Target, a CoA-binding protein from Vulcanisaeta (possibly one domain of it): MDPKLEVLFNPGTVALIGATLREGSVGAVITRTLLEKFKGEVYLVNPSYNELLGRKVYKSVLDVPGNVDLAIIVTPAPTVPRIMRECAMKGVRVAIIISGGFSETGGIWR

Starting nanobody, numbered sequentially rather than by an antibody scheme: DVQLQASGGGSVQAGGSLRLSCVASQNIVEKYTMGWYRQVPGSQRERVALINGDFINYAGSVEGRFTISRDNAKNSIYLQMNNLKPEDSAVYYCRALRNNDYWGQGTQVTVSS

This is the structural model for those sequences.
Amino acid sequence: MDPKLEVLFNPGTVALIGATLREGSVGAVITRTLLEKFKGEVYLVNPSYNELLGRKVYKSVLDVPGNVDLAIIVTPAPTVPRIMRECAMKGVRVAIIISGGFSETGGIWR
Amino acid sequence: DVQLQASGGGSVQAGGSLRLSCVASQNIVEKYTMGWYRQVPGSQRERVALINGDFINYAGSVEGRFTISRDNAKNSIYLQMNNLKPEDSAVYYCRALRNNDYWGQGTQVTVSS
């Protein structure tokens, strides 16, 4: 009935790039929050892990099965350009970058 | 539905070469991210190479030895595998990335010492 609810407010699939449980990290907060509160599919991505909290961890967003609607990127700023290229190859529809102000500078003239 | 048909596998001695082909049933090669994965018994499928436009992604273990390419007119992708090693032995699968994953049937590559 209302296509706005299906597309804009409830993405079916989220990829968390930089997923971790490392104490004190922003990634750990976001990992736990998504796993606790997001009702759709969550895919964890981090080349440093094979598994977190009993869930498979993928080495790249490219390895995630199926489509990805939203990518949340919580990796060090120098890694973001490469990760954005991988997201583009995957067909990710929306990316949110939490790695700091690097993305705003890159978006203006890059 | 998209159908992917992989071919070109076989047996070769170490140091040899093989070329894999994957033909798609629809005109998708230009628009989709496509490429190759491989699987050895007891392991998960691993990414080998992907291509989308001018962007190419290789696994580190094959970079410099393998080359992915595409032919939009033939709706096909290819994997040229040079300087093959026994650890390259696996079933190779073609993949197309869209709303769903599309996988071809595998083609066996066996590299003997």
């Amino acid at each position: 009935m209302d296509p706005k609810l299906e597309v804009l407010f409830n993405p079916g699939t989220v990829a968390l790039i930089g997923a971790t449980l490392r104490e004190g990290s922003v990634g750990a907060v976001i990992t736990r929050t998504l796993l606790e509160k997001f009702k759709g599919e969550v895919y964890l991505v981090n080349p440093s892990y094979n598994e977190l909290l009993g869930r498979k961890v993928y080495k790249s967003v490219l390895d995630v099965p199926g489509n990805v609607d939203l990518a949340i990127i919580v990796t060090p700023a120098p890694t973001v350009p490469r990760i954005m290229r991988e997201c583009a190859m995957k067909g990710v529809r929306v990316a949110i970058i939490i790695s700091g102000g690097f993305s705003e500078t890159g978006g203006i003239w890059r | 539905d998209v159908q992917l048909q992989a071919s070109g596998g076989g047996s070769v001695q170490a140091g040899g070469s093989l070329r894999l082909s994957c033909v798609a049933s629809q005109n998708i090669v230009e628009k989709y991210t496509m490429g190759w994965y491989r699987q050895v018994p007891g392991s998960q499928r691993e990414r080998v190479a992907l291509i989308n436009g001018d962007f190419i992604n290789y696994a580190g273990s094959v970079e410099g030895r393998f080359t992915i390419s595409r032919d939009n007119a033939k709706n096909s992708i290819y994997l040229q595998m040079n300087n093959l090693k026994p650890e390259d032995s696996a079933v190779y699968y073609c993949r197309a990335l869209r709303n769903n994953d599309y996988w071809g049937q595998g083609t066996q590559v066996t590299v003997s010492s």

The site combined helical target residues, including Leu62, Asp63, Met89 and Lys90, with a loop running from Val64 to Asn67. The nanobody's CDR1 and CDR2 gathered around target Met89 and Leu62, while CDR3 reached Lys90 and the loop. From the framework, Tyr37 hydrogen-bonded to target Asp63 and Arg47 formed a salt bridge with it. All structures and outcomes here were predicted by computer, and none was measured.

In silico, T33A/L50N/N57S lowered affinity sharply. Binder Thr33 had hydrogen-bonded to the backbone of target Met89, while Leu50 and Asn57 had rested against target Leu62. The variant had no reliable pose, perhaps because smaller or more polar side chains covered this hydrophobic patch poorly.

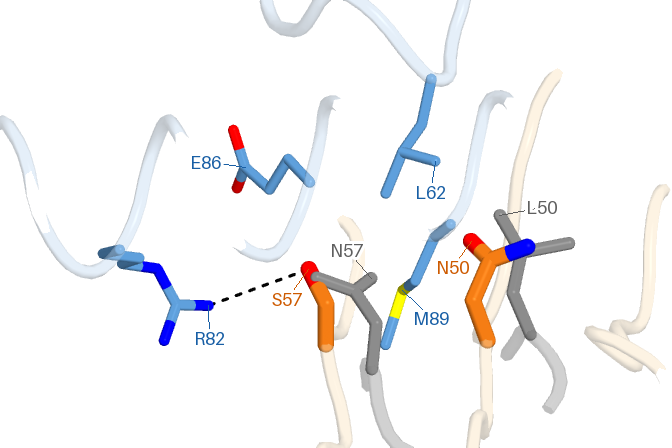
N57S and L50N near target Leu62 and Met89, with old side chains in gray, new ones in orange and target residues in blue. The close-ups each come from a single predicted structure, whose polar contacts are dashed; some don't hold up in repeat predictions, and the text doesn't count them.

The I51F/N99R/D101Y variant was predicted to lose much of its affinity. Binder Ile51 and Asn99 had only grazed the target, but Asp101 had hydrogen-bonded to the backbone of target Gly66. Losing that bond or adding bulk could have mattered, though without a dependable pose the cause stayed open.

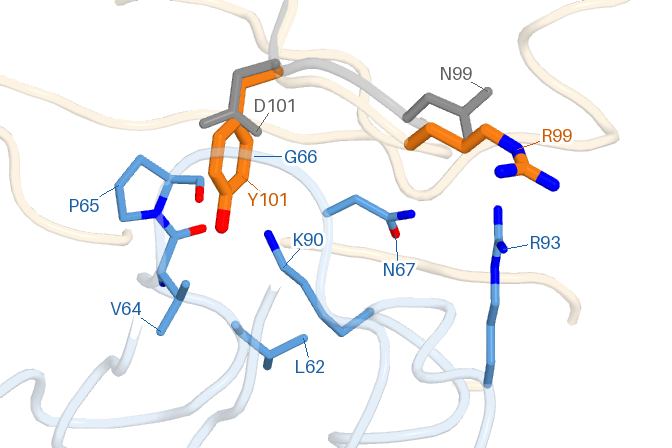
D101Y and N99R, laid onto the earlier pose, near target Pro65, Gly66 and Asn67.

Following T33V/L50D/N52S, modelled binding was greatly reduced. Valine lacked the hydroxyl of binder Thr33, and aspartate put a charge where Leu50 had met the hydrophobic target Leu62. Either change could explain why the complex became uncertain, and the serine's share was unknown.

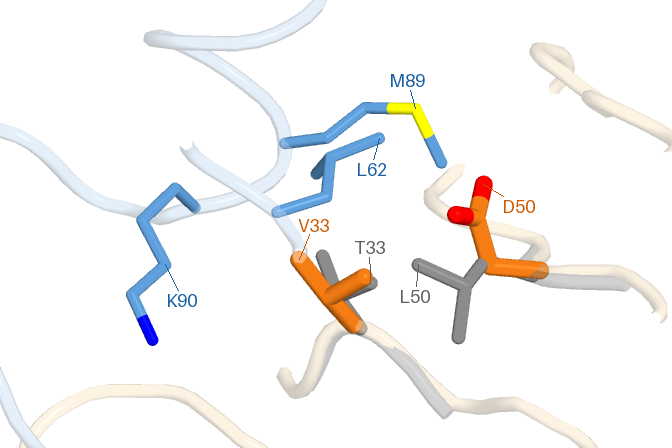
T33V and L50D, laid onto the earlier pose, near target Leu62, Met89 and Lys90.

N52D alone seemed to hurt computed binding badly. Binder Asn52, in CDR2, had only brushed target Ala88 and Met89, yet its replacement left no trustworthy pose. Aspartate has nearly the same shape, so its negative charge or its lack of an amide hydrogen-bond donor was the likely problem.

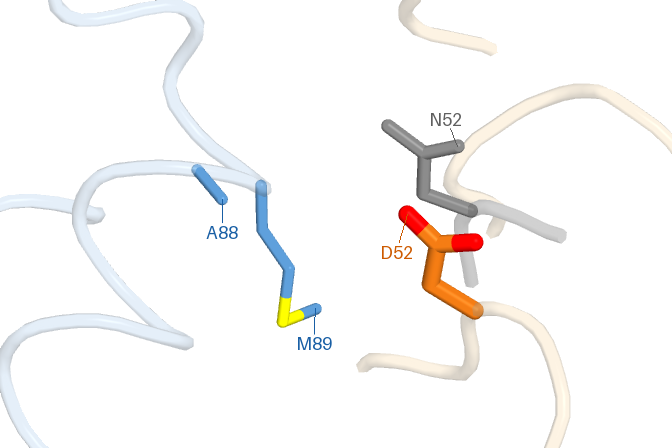
N52D beside target Ala88 and Met89.

In the model, L97F left affinity about the same. The new CDR3 ring leaned on target Lys90 as the leucine had, while binder Tyr37, Arg95 and Asp101 lost hydrogen bonds to the target backbone. The extra bulk brought no net benefit, and the starting nanobody remained the best design so far.

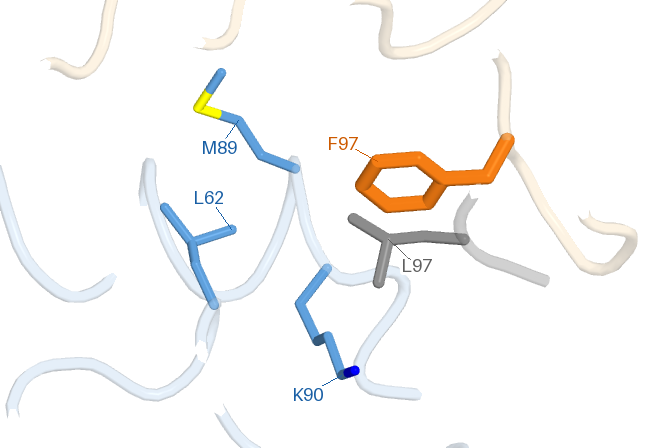
L97F near target Leu62, Met89 and Lys90.

The F55R variant was expected to lose affinity. Binder Phe55, in CDR2, had lain against target Arg85 and Met89, and with arginine the pose became unreliable. An aromatic face suits methionine and the flat end of arginine, whereas a second positive charge may have been unwelcome there.

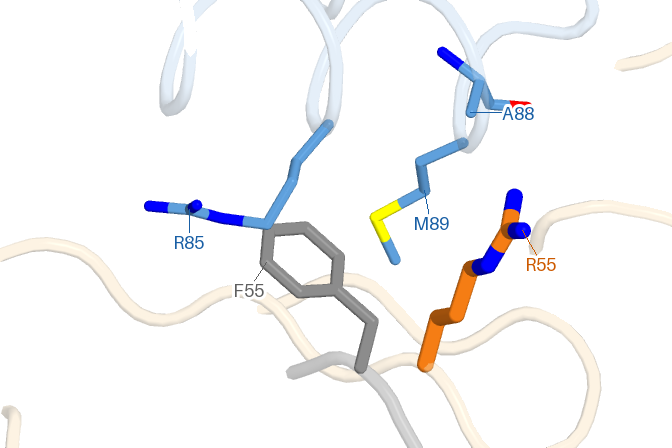
F55R near target Arg85, Ala88 and Met89.

After F55Y/N99R/N100R, predicted binding was enhanced. Binder Tyr55 preserved the ring's contacts with target Arg85 and Met89. In CDR3, Arg99 hydrogen-bonded through its backbone to target Asn67, despite sitting near the like charge of target Arg93, and Arg100 just reached Asn67. No edit could be credited alone, and all three were carried forward.

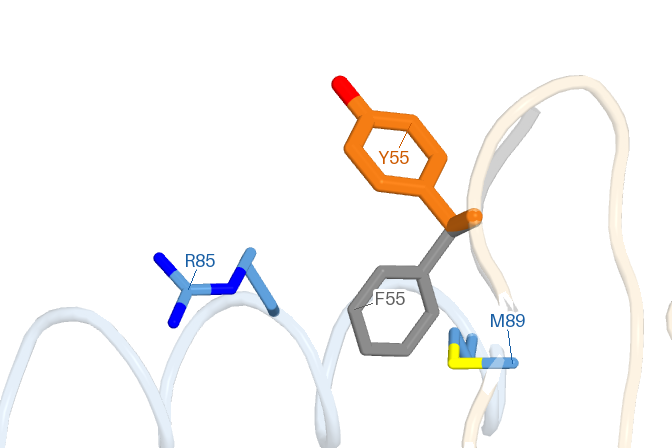
F55Y against target Arg85 and Met89.

V29S/E30D/T33Y appeared to damage modelled binding severely. Binder Val29 and Glu30 had made no lasting target contact, so only the edit at Thr33 directly replaced one, with target Met89. No convincing pose emerged to separate that change from indirect effects on CDR1.

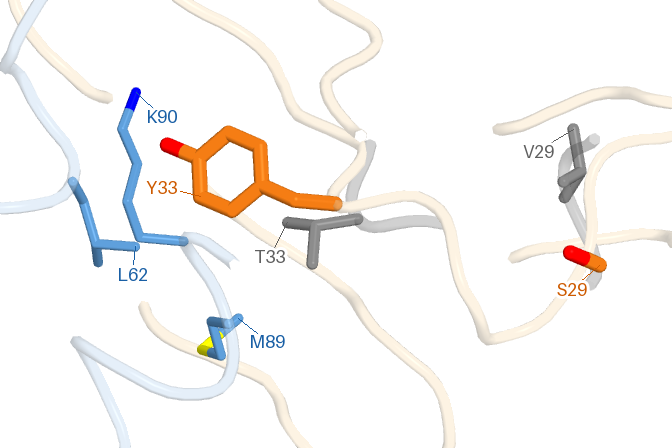
T33Y and V29S, laid onto the earlier pose, with target Leu62, Met89 and Lys90.

In silico, Y32N/T33Y/I51L raised affinity. Binder Tyr33 hydrogen-bonded to the backbone of target Leu62 and nestled against Leu62, Met89 and Lys90, plausibly because its longer, hydroxyl-tipped side chain could span them. Binder Asn32 stayed off the target, and Leu51 only skimmed it.

Elsewhere, binder Asn52 gained a hydrogen bond to the target Met89 backbone, Tyr55 traded target Arg85 for Ala88, and Leu97 met target Gly66. Binder Tyr37 and Gln44 lost their bonds to target Leu62 and Lys56, respectively. This variant became the best design so far, showing that T33Y could be accommodated, though not that it alone caused the gain.

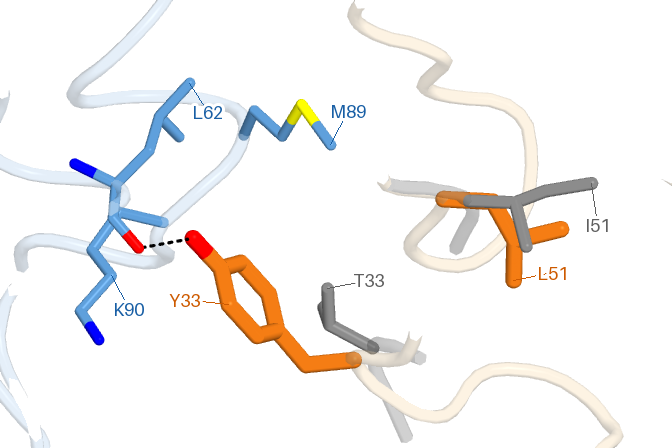
T33Y and I51L, with the old binder laid onto the new pose, near target Leu62, Met89 and Lys90.

The R95H variant was predicted to suffer a large loss of affinity. Binder Arg95, in CDR3, had hydrogen-bonded to the backbone of target Leu62 and Val64, even with the positive target Lys90 nearby. Histidine gave no credible pose, probably lacking arginine's reach and its fan of donors for backbone carbonyls.

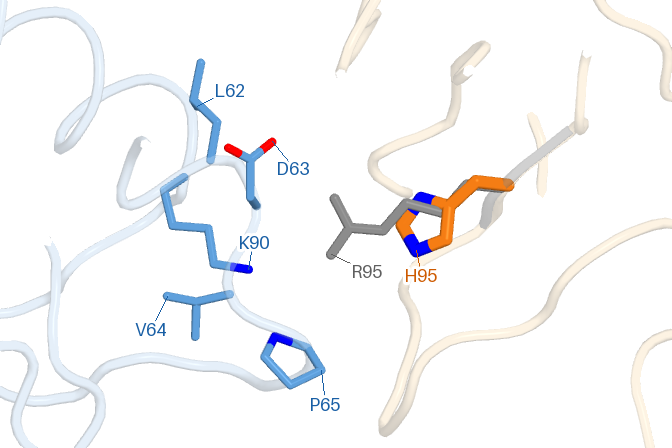
R95H, laid onto the earlier pose, near target Leu62, Val64 and Lys90.

Following N57M/L97Y/D101Y, computed binding fell steeply. Binder Asn57 had touched target Leu62 and Met89, while Leu97 and Asp101 had lain against target Gly66 and Pro65, respectively. All three replacements were larger, so crowding was plausible, but the pose was too uncertain to tell.

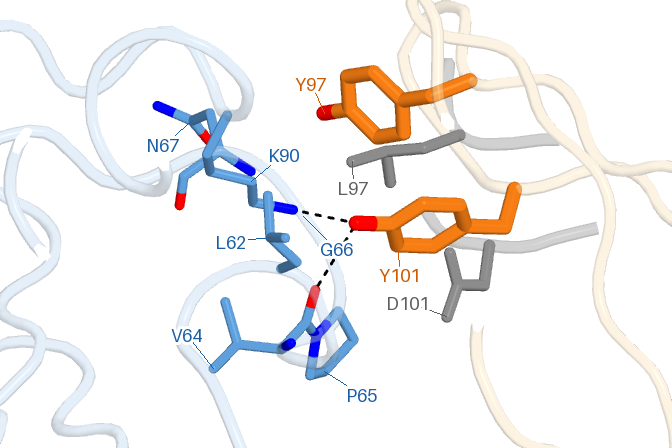
D101Y and L97Y near target Pro65, Gly66 and Lys90.

Y33N/N52S/R95K seemed to harm predicted binding greatly. It shortened three binder side chains that had hydrogen-bonded to the target backbone at Leu62, Val64 and Met89, and no reliable complex was found. Lysine kept arginine's charge, but that was not enough in this combination.

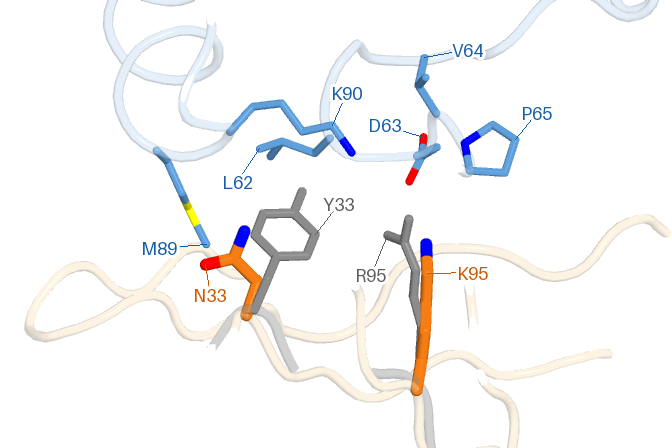
Y33N and R95K, laid onto the earlier pose, near target Leu62, Val64, Met89 and Lys90.

In the model, Y33E/N52L/R95Y lowered affinity drastically. At the same binder positions, glutamate and leucine offered no side-chain donor for the target's carbonyls, and tyrosine could hardly copy arginine's bonding pattern. The unresolved pose was consistent with a need for well-placed donors.

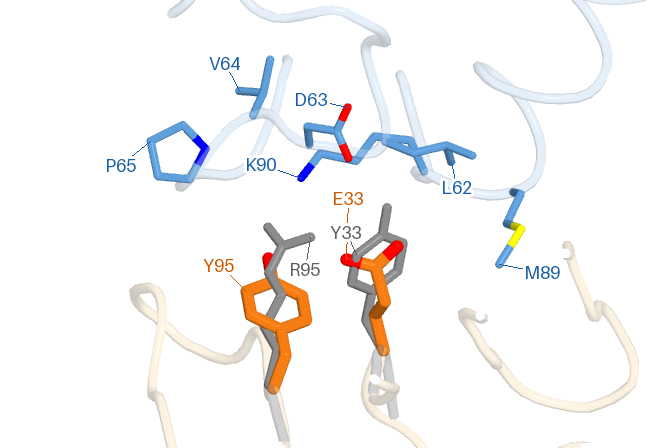
Y33E and R95Y, laid onto the earlier pose, near target Leu62, Val64, Met89 and Lys90.

The N52Y/Y55D/L97F variant was expected to bind more weakly. Binder Tyr52 lost the hydrogen bond to target Met89, Asp55 kept contact with Met89 but not Ala88, and Phe97 moved onto target Val64 and Pro65. Binder Tyr33 and Arg95 exchanged their bonds to target Leu62 for bonds to the backbone of Lys90 and Asp63, respectively. The interface had rearranged, apparently without making up for its losses.

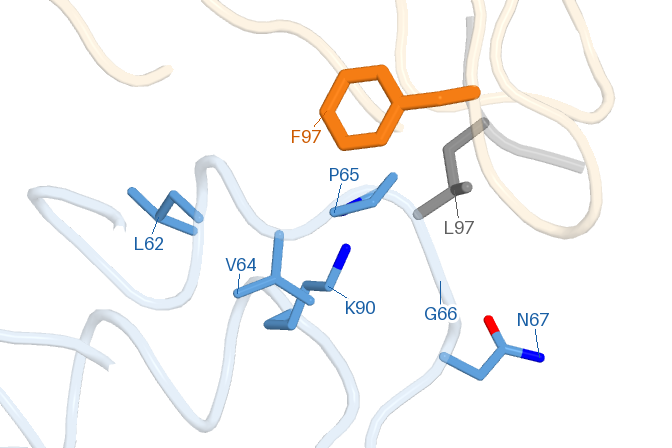
L97F near target Val64, Pro65 and Gly66.

After N52P/Y55V/R95S, modelled binding was much reduced. Proline and serine probably could not maintain the bonds that binder Asn52 and Arg95 had made to the target backbone, and valine removed the ring covering target Ala88 and Met89. The pose was again unreliable.

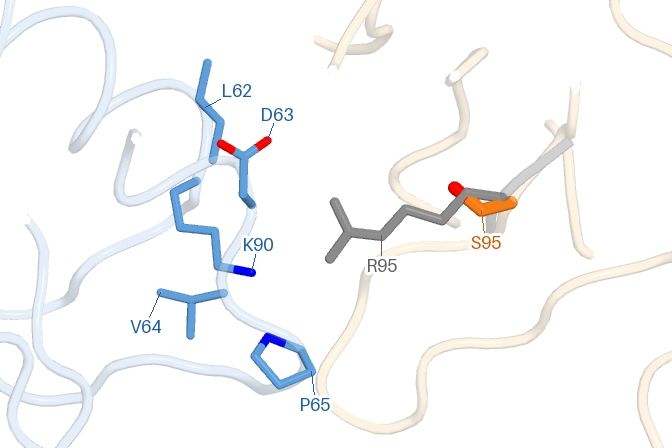
R95S, laid onto the earlier pose, near target Leu62, Asp63 and Val64.

V29S seemed to help predicted binding, and it was kept. Neither side chain at this CDR1 position made steady contact with the target, and binder Tyr33 even lost its close fit against target Leu62 while keeping the hydrogen bond. The contacts did not explain the gain. Since V29S and T33Y worked together here, their earlier poor showing may have reflected E30D or the absence of Y32N/I51L.

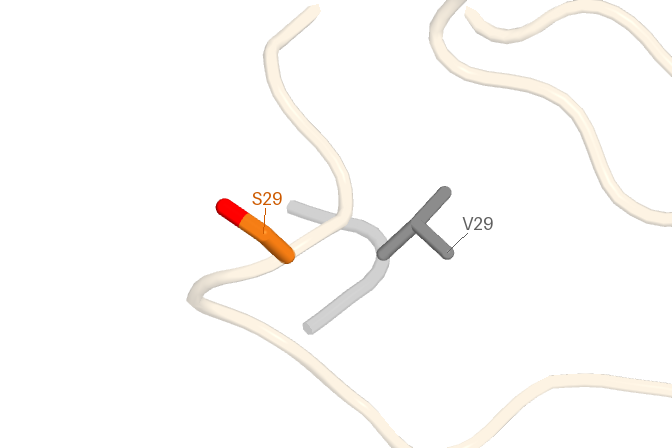
V29S, with no target residue close enough to be drawn.

The best design overall carried V29S/Y32N/T33Y/I51L/F55Y/N99R/N100R. It had a confidently modelled interface and was predicted to bind far better than the starting nanobody.

Final sequence: DVQLQASGGGSVQAGGSLRLSCVASQNISEKNYMGWYRQVPGSQRERVALLNGDYINYAGSVEGRFTISRDNAKNSIYLQMNNLKPEDSAVYYCRALRRRDYWGQGTQVTVSS

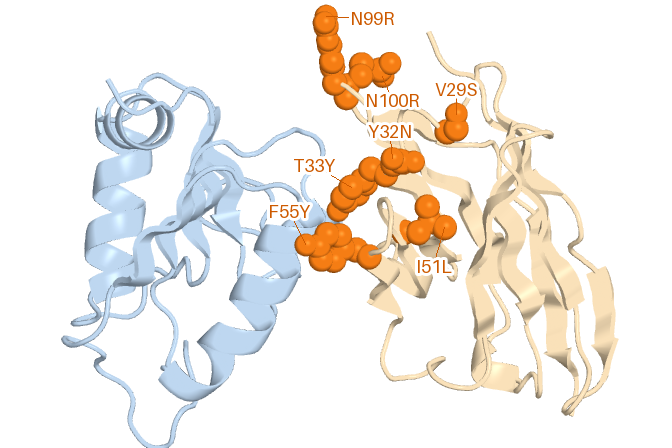
The final complex, with the target in pale blue, the binder in pale orange and side chains that differ from the start as orange spheres.

Against this target, the predictions favored side chains that hydrogen-bond to its exposed backbone: binder Arg95 to target Leu62 and Val64, Asn52 to Met89, and Tyr33 to Leu62. They also favored an aromatic ring at binder position 55 over target Ala88 and Met89, with Asn57 beside target Leu62 and Met89. Binder Leu97 and Asp101 lined the target's Pro65–Gly66 loop, where enlarging them brought no predicted gain. Framework Tyr37 and Arg47 held target Asp63, although neither was varied.

The clearest things to avoid, judging by single edits, were aspartate at binder position 52, arginine at 55 and histidine at 95. Combined edits also argued, less directly, against other replacements for Asn52 and Arg95, polar residues at binder position 50 and tyrosine at 101.